The target is a PqqD family protein from Acetivibrio ethanolgignens.

Target sequence: MGMNKFFRYLYKESWVTVRKEGTSYIIVDPIDLRVIKINKIQAAILYKMAVKEISIEEIKNVFRKHGIAGNAVDEFIENVKKNNLL

Starting nanobody, numbered sequentially along the chain: DVQLVESGGGLVQPGGSLRLSCAASGRTISTDDMGWFRQAPGKEREFVVAILTDGSTFDAVSLEGRFTISRDNAKNTVYLQINSLRPEDTAVYYCASVEDVGFLIITDPSSYQYWGQGTLVTVSS

The predicted pose of the binder on its target:
Amino acid sequence: MGMNKFFRYLYKESWVTVRKEGTSYIIVDPIDLRVIKINKIQAAILYKMAVKEISIEEIKNVFRKHGIAGNAVDEFIENVKKNNLL
Amino acid sequence: DVQLVESGGGLVQPGGSLRLSCAASGRTISTDDMGWFRQAPGKEREFVVAILTDGSTFDAVSLEGRFTISRDNAKNTVYLQINSLRPEDTAVYYCASVEDVGFLIITDPSSYQYWGQGTLVTVSS
């Protein structure tokens, strides 16, 4: 996955941070002070989309080789967008 | 069927301490994320602390570190230690759990699947 233990990206003029915590990753929303747990695969998807700005179709192709169904990628991204983090 | 049962609430004086328990049955909580929430009269239920399956903990910053969660998997129980109690801590305290899922808004009550009945903590003036 090639991702650091920490990354951040801008969304609506606020920095969203993602950091490794134990065996999971934590998204911290600085506006609403929400703490959101995601797994390593989801963190890698978010990194590729928000930091590397790779298209969702390209992301699906990459993760298909790791046994990740395309609809699981879609579902995760929909959850992130629904919660105002992308 | 799954039950979470809080206990240990009561009347305490300001500056005191209290330990709440949440005993689970019908489900082994060692694979759940667990949280404590509270609801004061006339207010919405608010996040207090949580413990993830890997033992990581998160607390509400506004509570200034006075609230600590712990888990005893052998007893299928989580605890809430409340220190330096203040009158504004008066509330019904709720235990909640959810299966360890891949996307969890830890601080949001709607993320949790099972809830206890609550235990009342009253801090006298």
């Amino acid at each position: 996955m090639g991702m650091n233990k920490f990354f951040r990206y801008l969304y609506k003029e606020s920095w969203v941070t993602v950091r490794k915590e134990g065996t999971s990753y934590i998204i911290v929303d600085p506006i609403d002070l929400r703490v959101i747990k995601i797994n390593k695969i989801q963190a890698a998807i978010l990194y590729k989309m928000a930091v590397k700005e790779i298209s969702i179709e390209e992301i699906k192709n990459v993760f298909r080789k790791h046994g990740i169904a395309g609809n699981a990628v879609d579902e995760f991204i929909e959850n992130v967008k629904k919660n105002n983090l992308l | 069927d799954v039950q979470l049962v809080e206990s240990g609430g009561g009347l305490v004086q300001p500056g005191g301490s209290l330990r709440l328990s949440c005993a689970a049955s019908g489900r082994t909580i060692s694979t759940d994320d667990m949280g404590w929430f509270r609801q004061a009269p006339g207010k919405e239920r608010e996040f207090v602390v949580a413990i993830l399956t890997d033992g990581s903990t998160f607390d509400a910053v506004s509570l200034e570190g006075r609230f600590t969660i712990s888990r005893d998997n052998a007893k299928n129980t989580v605890y809430l230690q409340i220190n330096s109690l203040r009158p504004e801590d008066t509330a019904v305290y709720y235990c909640a759990s959810v299966e360890d899922v891949g996307f969890l808004i830890i601080t949001d009550p709607s993320s949790y699947q099972y809830w206890g009945q609550g235990t009342l903590v009253t801090v006298s003036s």

All structures here, and all gains, losses and ties in binding, are computed estimates rather than measurements.

Problem: Binder F58, in CDR2, packs against target E21, I26 and V35. How does F58Q compare with the starting design?

Solution: Predicted affinity is much lower, and no reliable pose emerges. Losing an aromatic cover for two hydrophobic side chains may be costly here, though that is only an inference. The starting design remains the incumbent, the best so far.

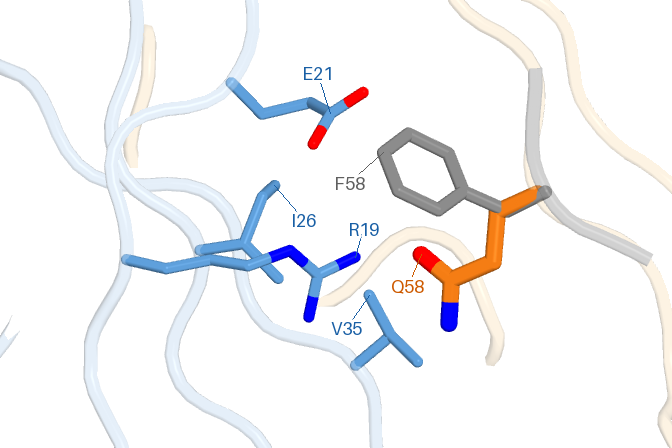
F58Q, overlaid on the earlier pose, near target R19, E21, I26 and V35, with the old side chain gray, the new one orange and target residues blue. Dashes in these pictures mark polar contacts in a single prediction; the text follows the consensus of the predictions, so the two can differ.

Problem: In CDR3, the backbone of V101 hydrogen-bonds to target K37. Binder I106 pairs backbone to backbone with target V35 and packs on V35 and K37. What do V101W and I106T do together?

Solution: The pair is predicted to weaken binding severely and is dropped. The binder cannot be placed with confidence, so either tryptophan's bulk or threonine's smaller, more polar surface could be responsible.

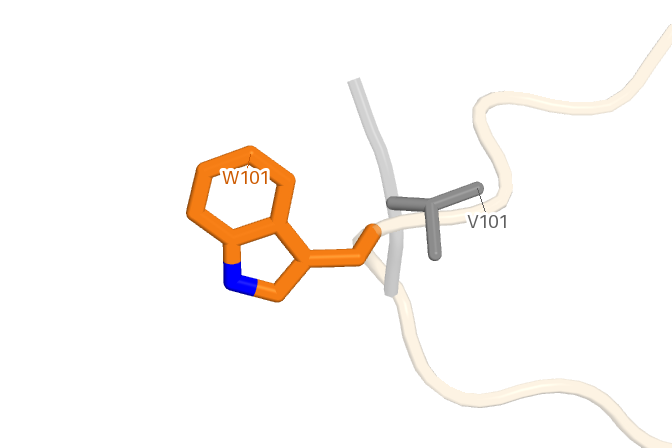
V101W, overlaid on the earlier pose, with no target residue close enough to be drawn.

Problem: L104, in CDR3, shares a backbone hydrogen bond with target K37 and lies against its side chain. What is the effect of L104E?

Solution: The modelled interface deteriorates, and leucine stays. E104 keeps both contacts but forms no salt bridge, and binder V101 loses its bond to K37. The position seems to favor a nonpolar partner for the lysine's hydrocarbon stem over an opposite charge.

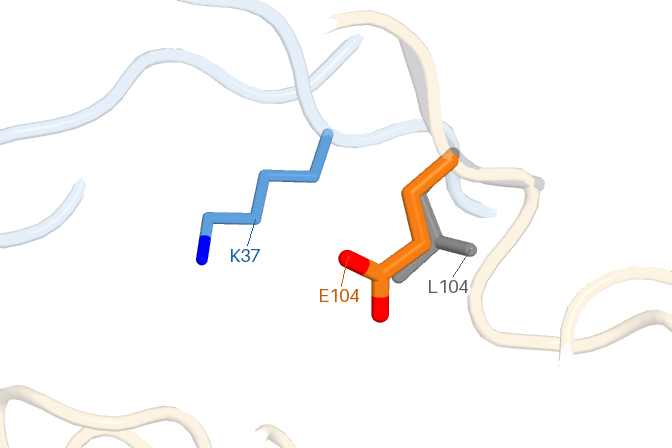
L104E beside target K37.

Problem: This step combines F58W, at the contact with target E21, I26 and V35, with L104K, at the contact with target K37. How does it fare?

Solution: The variant is predicted to bind more weakly and is set aside. W58 touches I26 and V35 but not E21, while K104 keeps its backbone bond and brings a positive charge close to K37. Binder L52 and V101 lose their K37 contacts, and D54 loses its bond to the backbone of target T23. Repulsion is plausible, but the tryptophan may also contribute.

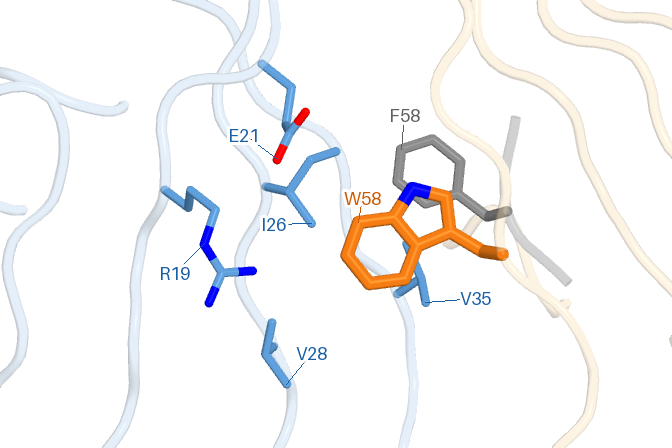
F58W among target R19, E21, I26, V28 and V35.

Problem: In CDR3, the backbone of G102 hydrogen-bonds to target Q42. F103 packs between target strand residues I36 and I38 and helix residues F76 and N79. What follows from G102S with F103V?

Solution: Predicted affinity is lower, so neither is kept. S102 only grazes the target, without the Q42 bond, and V103 reaches F76 alone. Valine is probably too short to span this hydrophobic site, although the step does not separate the two substitutions.

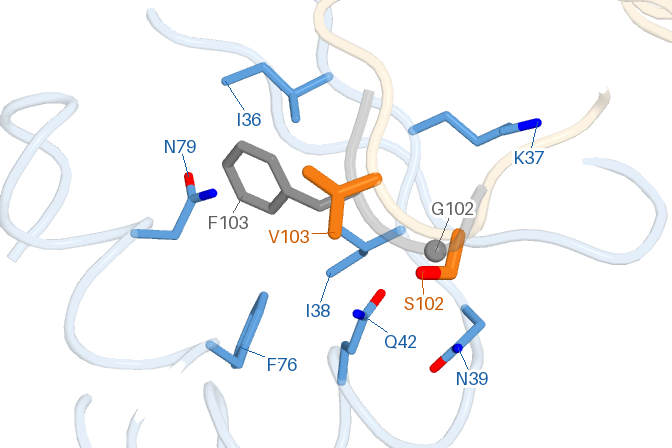
F103V and G102S with target I36, K37, I38, N39, Q42, F76 and N79.

Problem: D54, in CDR2, hydrogen-bonds to both the side chain and backbone of T23, in a target loop. What does D54L do?

Solution: Predicted affinity is about the same, and the incumbent stands. L54 packs against T23, and binder S56 gains a hydrogen bond to target E21. These contacts may compensate for the aspartate's bonds.

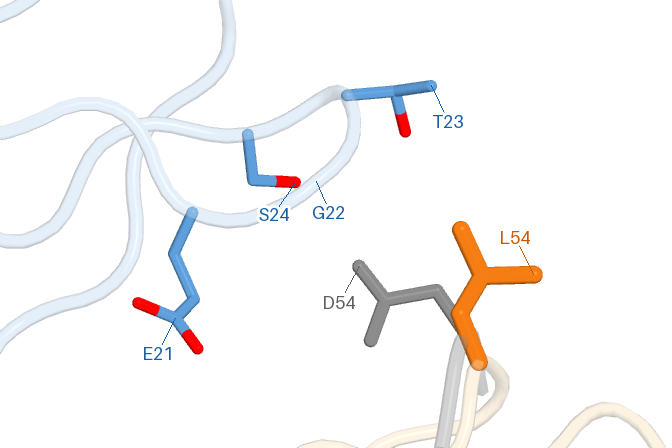
D54L beside target E21, G22, T23 and S24.

Problem: F103Y adds a hydroxyl to the binder ring that contacts target I36, I38, F76 and N79. What is the result?

Solution: It is predicted to impair binding, so phenylalanine is retained. Y103 still packs on I36, I38 and F76 but loses N79, and binder V101 loses its bond to target K37. The hydroxyl finds no steady partner and may shift the ring in a closely fitting site.

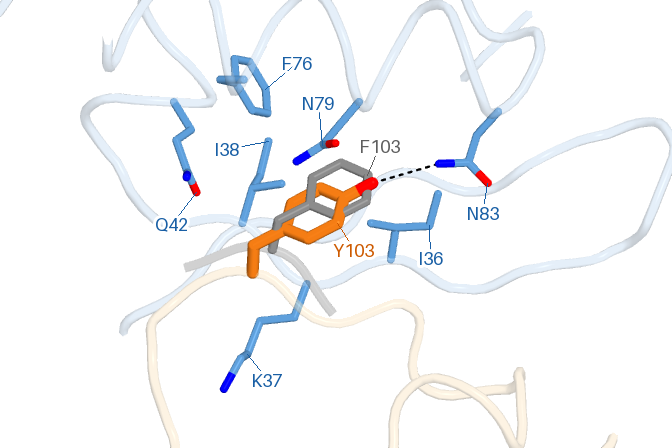
F103Y among target I36, K37, I38, Q42, F76, N79 and N83.

Problem: Binder L104 packs on target K37 and pairs with its backbone. How does L104D perform?

Solution: Predicted affinity falls steeply, no dependable pose is found, and the substitution is discarded. Aspartate has less hydrocarbon than glutamate to lay against the lysine and is poorly suited to strand-like pairing, which may explain the larger loss.

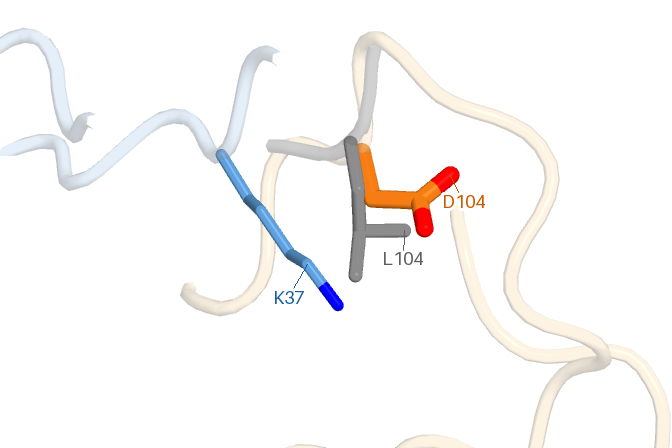
L104D beside target K37.

Problem: In CDR3, D100 forms a salt bridge with target K37, while T107 packs on target V35 and hydrogen-bonds to its backbone. What happens with D100S and T107P?

Solution: The modelled interface deteriorates, leaving the incumbent in place. S100 makes a hydrogen bond in place of the salt bridge, and P107 hardly reaches V35. Binder G102 gains a backbone bond to K37, but L52 and V101 lose their K37 contacts and I106 stops packing on V35. Either the lost charge or proline's rigid ring, which cannot donate a hydrogen bond, could be the cause.

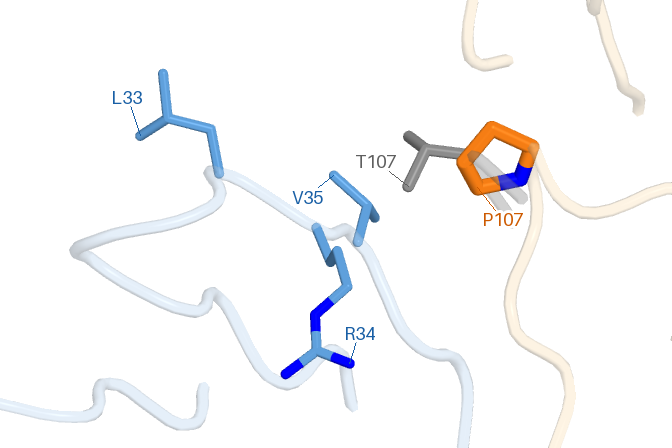
T107P near target L33, R34 and V35.

Problem: L52, in CDR2, rests on target K37, and binder I106 rests on V35 and K37 while pairing with the V35 backbone. What do L52Y and I106M do?

Solution: The variant is predicted to bind far more weakly and is not kept. A larger ring and a longer, more flexible chain might disturb the fit around K37, but without a trustworthy pose neither can be singled out.

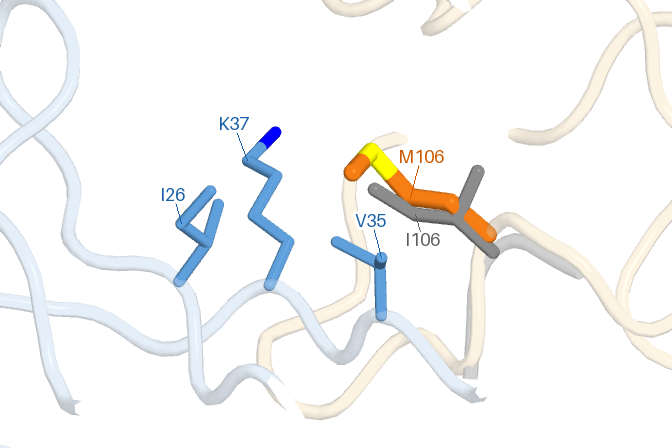
I106M with target I26, V35 and K37.

Problem: Binder G102 has no side chain and bonds to target Q42 through its backbone. What is the effect of G102I?

Solution: Predicted affinity is higher, and this variant becomes the incumbent. I102 loses the Q42 bond and only brushes target K37, I38, N39 and Q42, while binder T107 gains packing on target R34. The contacts do little to explain the gain; replacing a flexible glycine may steady CDR3.

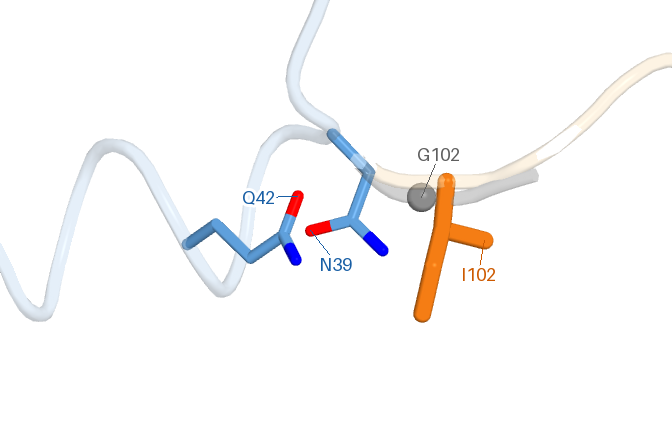
G102I near target N39 and Q42.

Problem: On the new incumbent, F58Q replaces the ring over target E21, I26 and V35, and I105V shortens a CDR3 residue that packs on target R34 and I36. How does the pair compare?

Solution: Predicted binding is essentially unchanged, so neither is adopted. Q58 packs on I26 and V35 and hydrogen-bonds to target R19. V105 keeps only I36, and binder V101 loses its bond to target K37. Glutamine can evidently serve at 58 in some settings, though whether I102 or V105 permits this is unresolved.

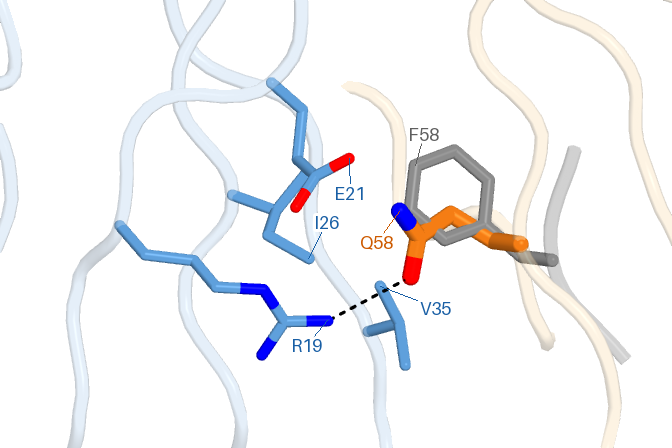
F58Q with target R19, E21, I26 and V35.

Problem: L104K now comes alone, replacing the binder leucine that lies along target K37. What happens?

Solution: It is predicted to impair binding greatly, and leucine remains. The backbone pairing survives and binder F103 adds another backbone bond to K37, but the side-chain packing and the V101 bond disappear. Two positive charges now sit close together, making repulsion a likely contributor.

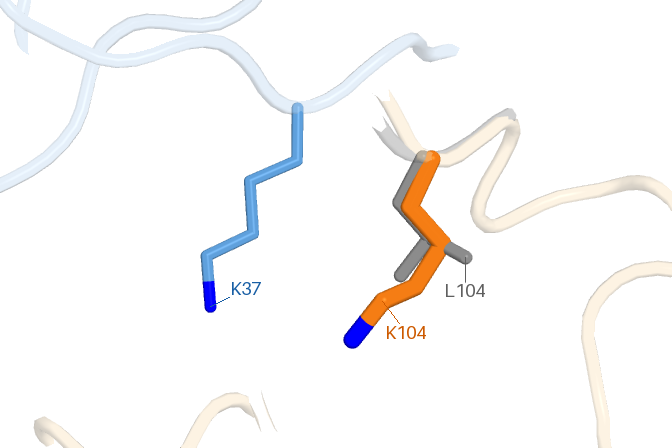
L104K beside target K37.

Problem: This step pairs F58Q, facing target E21, I26 and V35, with L104M, facing target K37. What is the outcome?

Solution: Predicted affinity is far lower, with no credible pose, and both are dropped. Since F58Q was tolerated alongside I105V, suspicion falls on methionine, which lacks leucine's branched shape. However, F58Q alone was costly in the starting design, so the cause stays open.

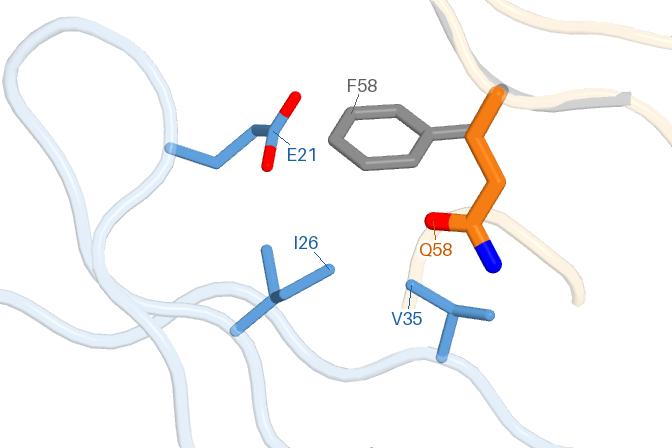
F58Q, overlaid on the earlier pose, near target E21, I26 and V35.

Problem: Binder D54 hydrogen-bonds to target T23, and F103 packs on target I36, I38, F76 and N79. What do D54S and F103L do?

Solution: The modelled interface deteriorates sharply, and the incumbent holds. S54 leaves T23 and merely skims target E21 and G22. L103 keeps I36, F76 and N79 but trades I38 for V80, while binder D100 and V101 lose their bonds to target K37. Leucine may seat the loop differently, though serine could share responsibility.

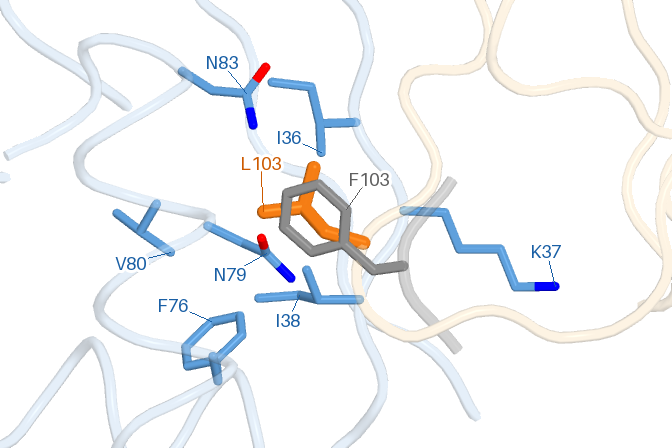
F103L among target I36, K37, I38, F76, N79, V80 and N83.

Problem: D54Y puts an aromatic residue where the binder's aspartate bonds to target T23. How does it fare?

Solution: The variant is predicted to bind more weakly and is passed over. Y54 hydrogen-bonds to target S24 and the E21 backbone and packs on G22 and S24, but no longer touches T23. Because leucine kept a T23 contact and was tolerated, that contact may matter more than the new ones.

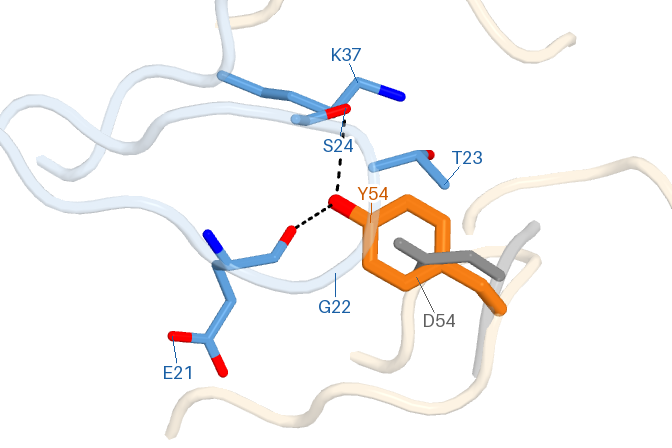
D54Y with target E21, G22, T23, S24 and K37.

Problem: D54T alters the binder's contact with target T23, and I106R replaces the residue packed on target V35 and K37. What is their joint effect?

Solution: They are predicted to weaken binding substantially, and neither is retained. R106 keeps the backbone bond to V35 but loses its packing and places a positive charge near K37. T54 moves to target E21, which also gains contacts with binder L52 and S56 but loses F58. Binder I102 picks up target I38, while L52 and V101 let go of K37. Repulsion is a reasonable suspect, but the CDR2 rearrangement may count too.

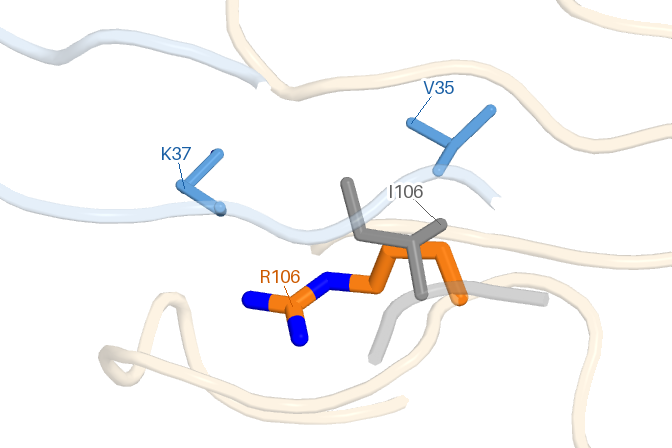
I106R beside target V35 and K37.

Problem: Q113, in CDR3, has no steady contact with the target. What does Q113E do?

Solution: Predicted affinity scarcely moves, and glutamine stays. E113 makes no lasting contact either, so its charge is probably too remote to matter.

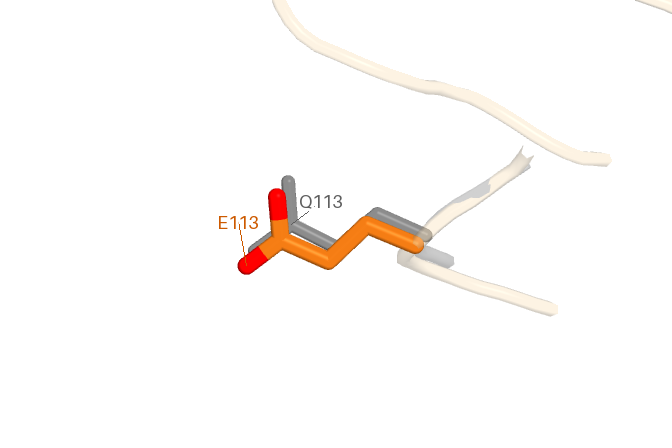
Q113E, with no target residue close enough to be drawn.

Problem: D32, in CDR1, has no steady target contact, and binder I102 lightly touches target K37, I38, N39 and Q42. What follows from D32F with I102A?

Solution: The modelled interface improves, and both are carried forward. F32 makes no steady contact, and A102 brushes the same residues as isoleucine. The contacts do not explain the gain, and neither substitution can take sole credit, but a large side chain at 102 appears unnecessary.

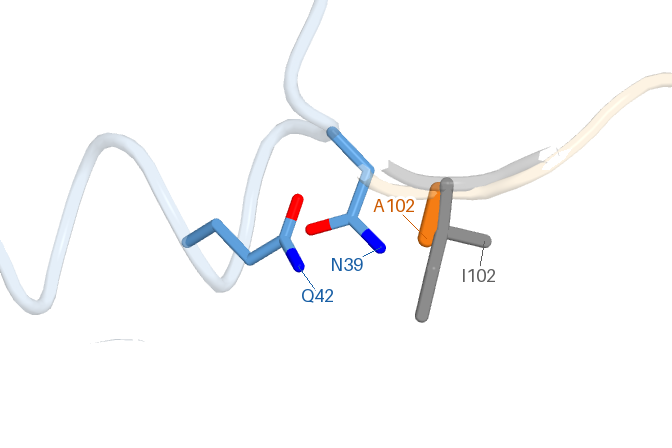
I102A near target N39 and Q42.

This last incumbent is the best design overall. It differs from the start by D32F and G102A and is predicted to bind much more tightly, with a confidently modelled interface.

Final sequence: DVQLVESGGGLVQPGGSLRLSCAASGRTISTFDMGWFRQAPGKEREFVVAILTDGSTFDAVSLEGRFTISRDNAKNTVYLQINSLRPEDTAVYYCASVEDVAFLIITDPSSYQYWGQGTLVTVSS

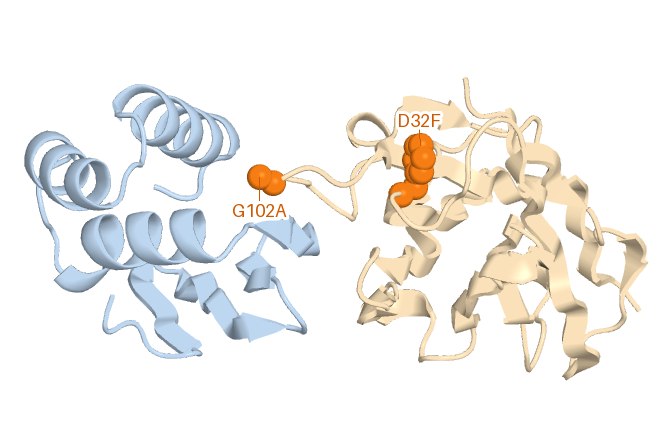
The final complex, with the target pale blue, the binder pale orange and the side chains that differ from the start as orange spheres.

The predictions favor a binder whose CDR3 pairs with the target strand, through backbone bonds from L104 to K37 and from I106 to V35. Target K37 is the hub: binder D33 and D100 supply salt bridges, while nonpolar L52, L104 and I106 pack against it. Charge of either sign at 104 is disfavored, and arginine at 106 is suspect. Phenylalanine is the preferred residue tried at 103, spanning target I36, I38, F76 and N79, with binder I105 and T107 covering target R34 to I36.

In CDR2, phenylalanine is the most dependable choice at 58, over target I26 and V35, and 54 accepts aspartate or leucine against target T23 more readily than tyrosine. At the interface's edge, the predictions favor isoleucine over glycine at 102, or alanine there together with F32, while the core contacts are best left intact.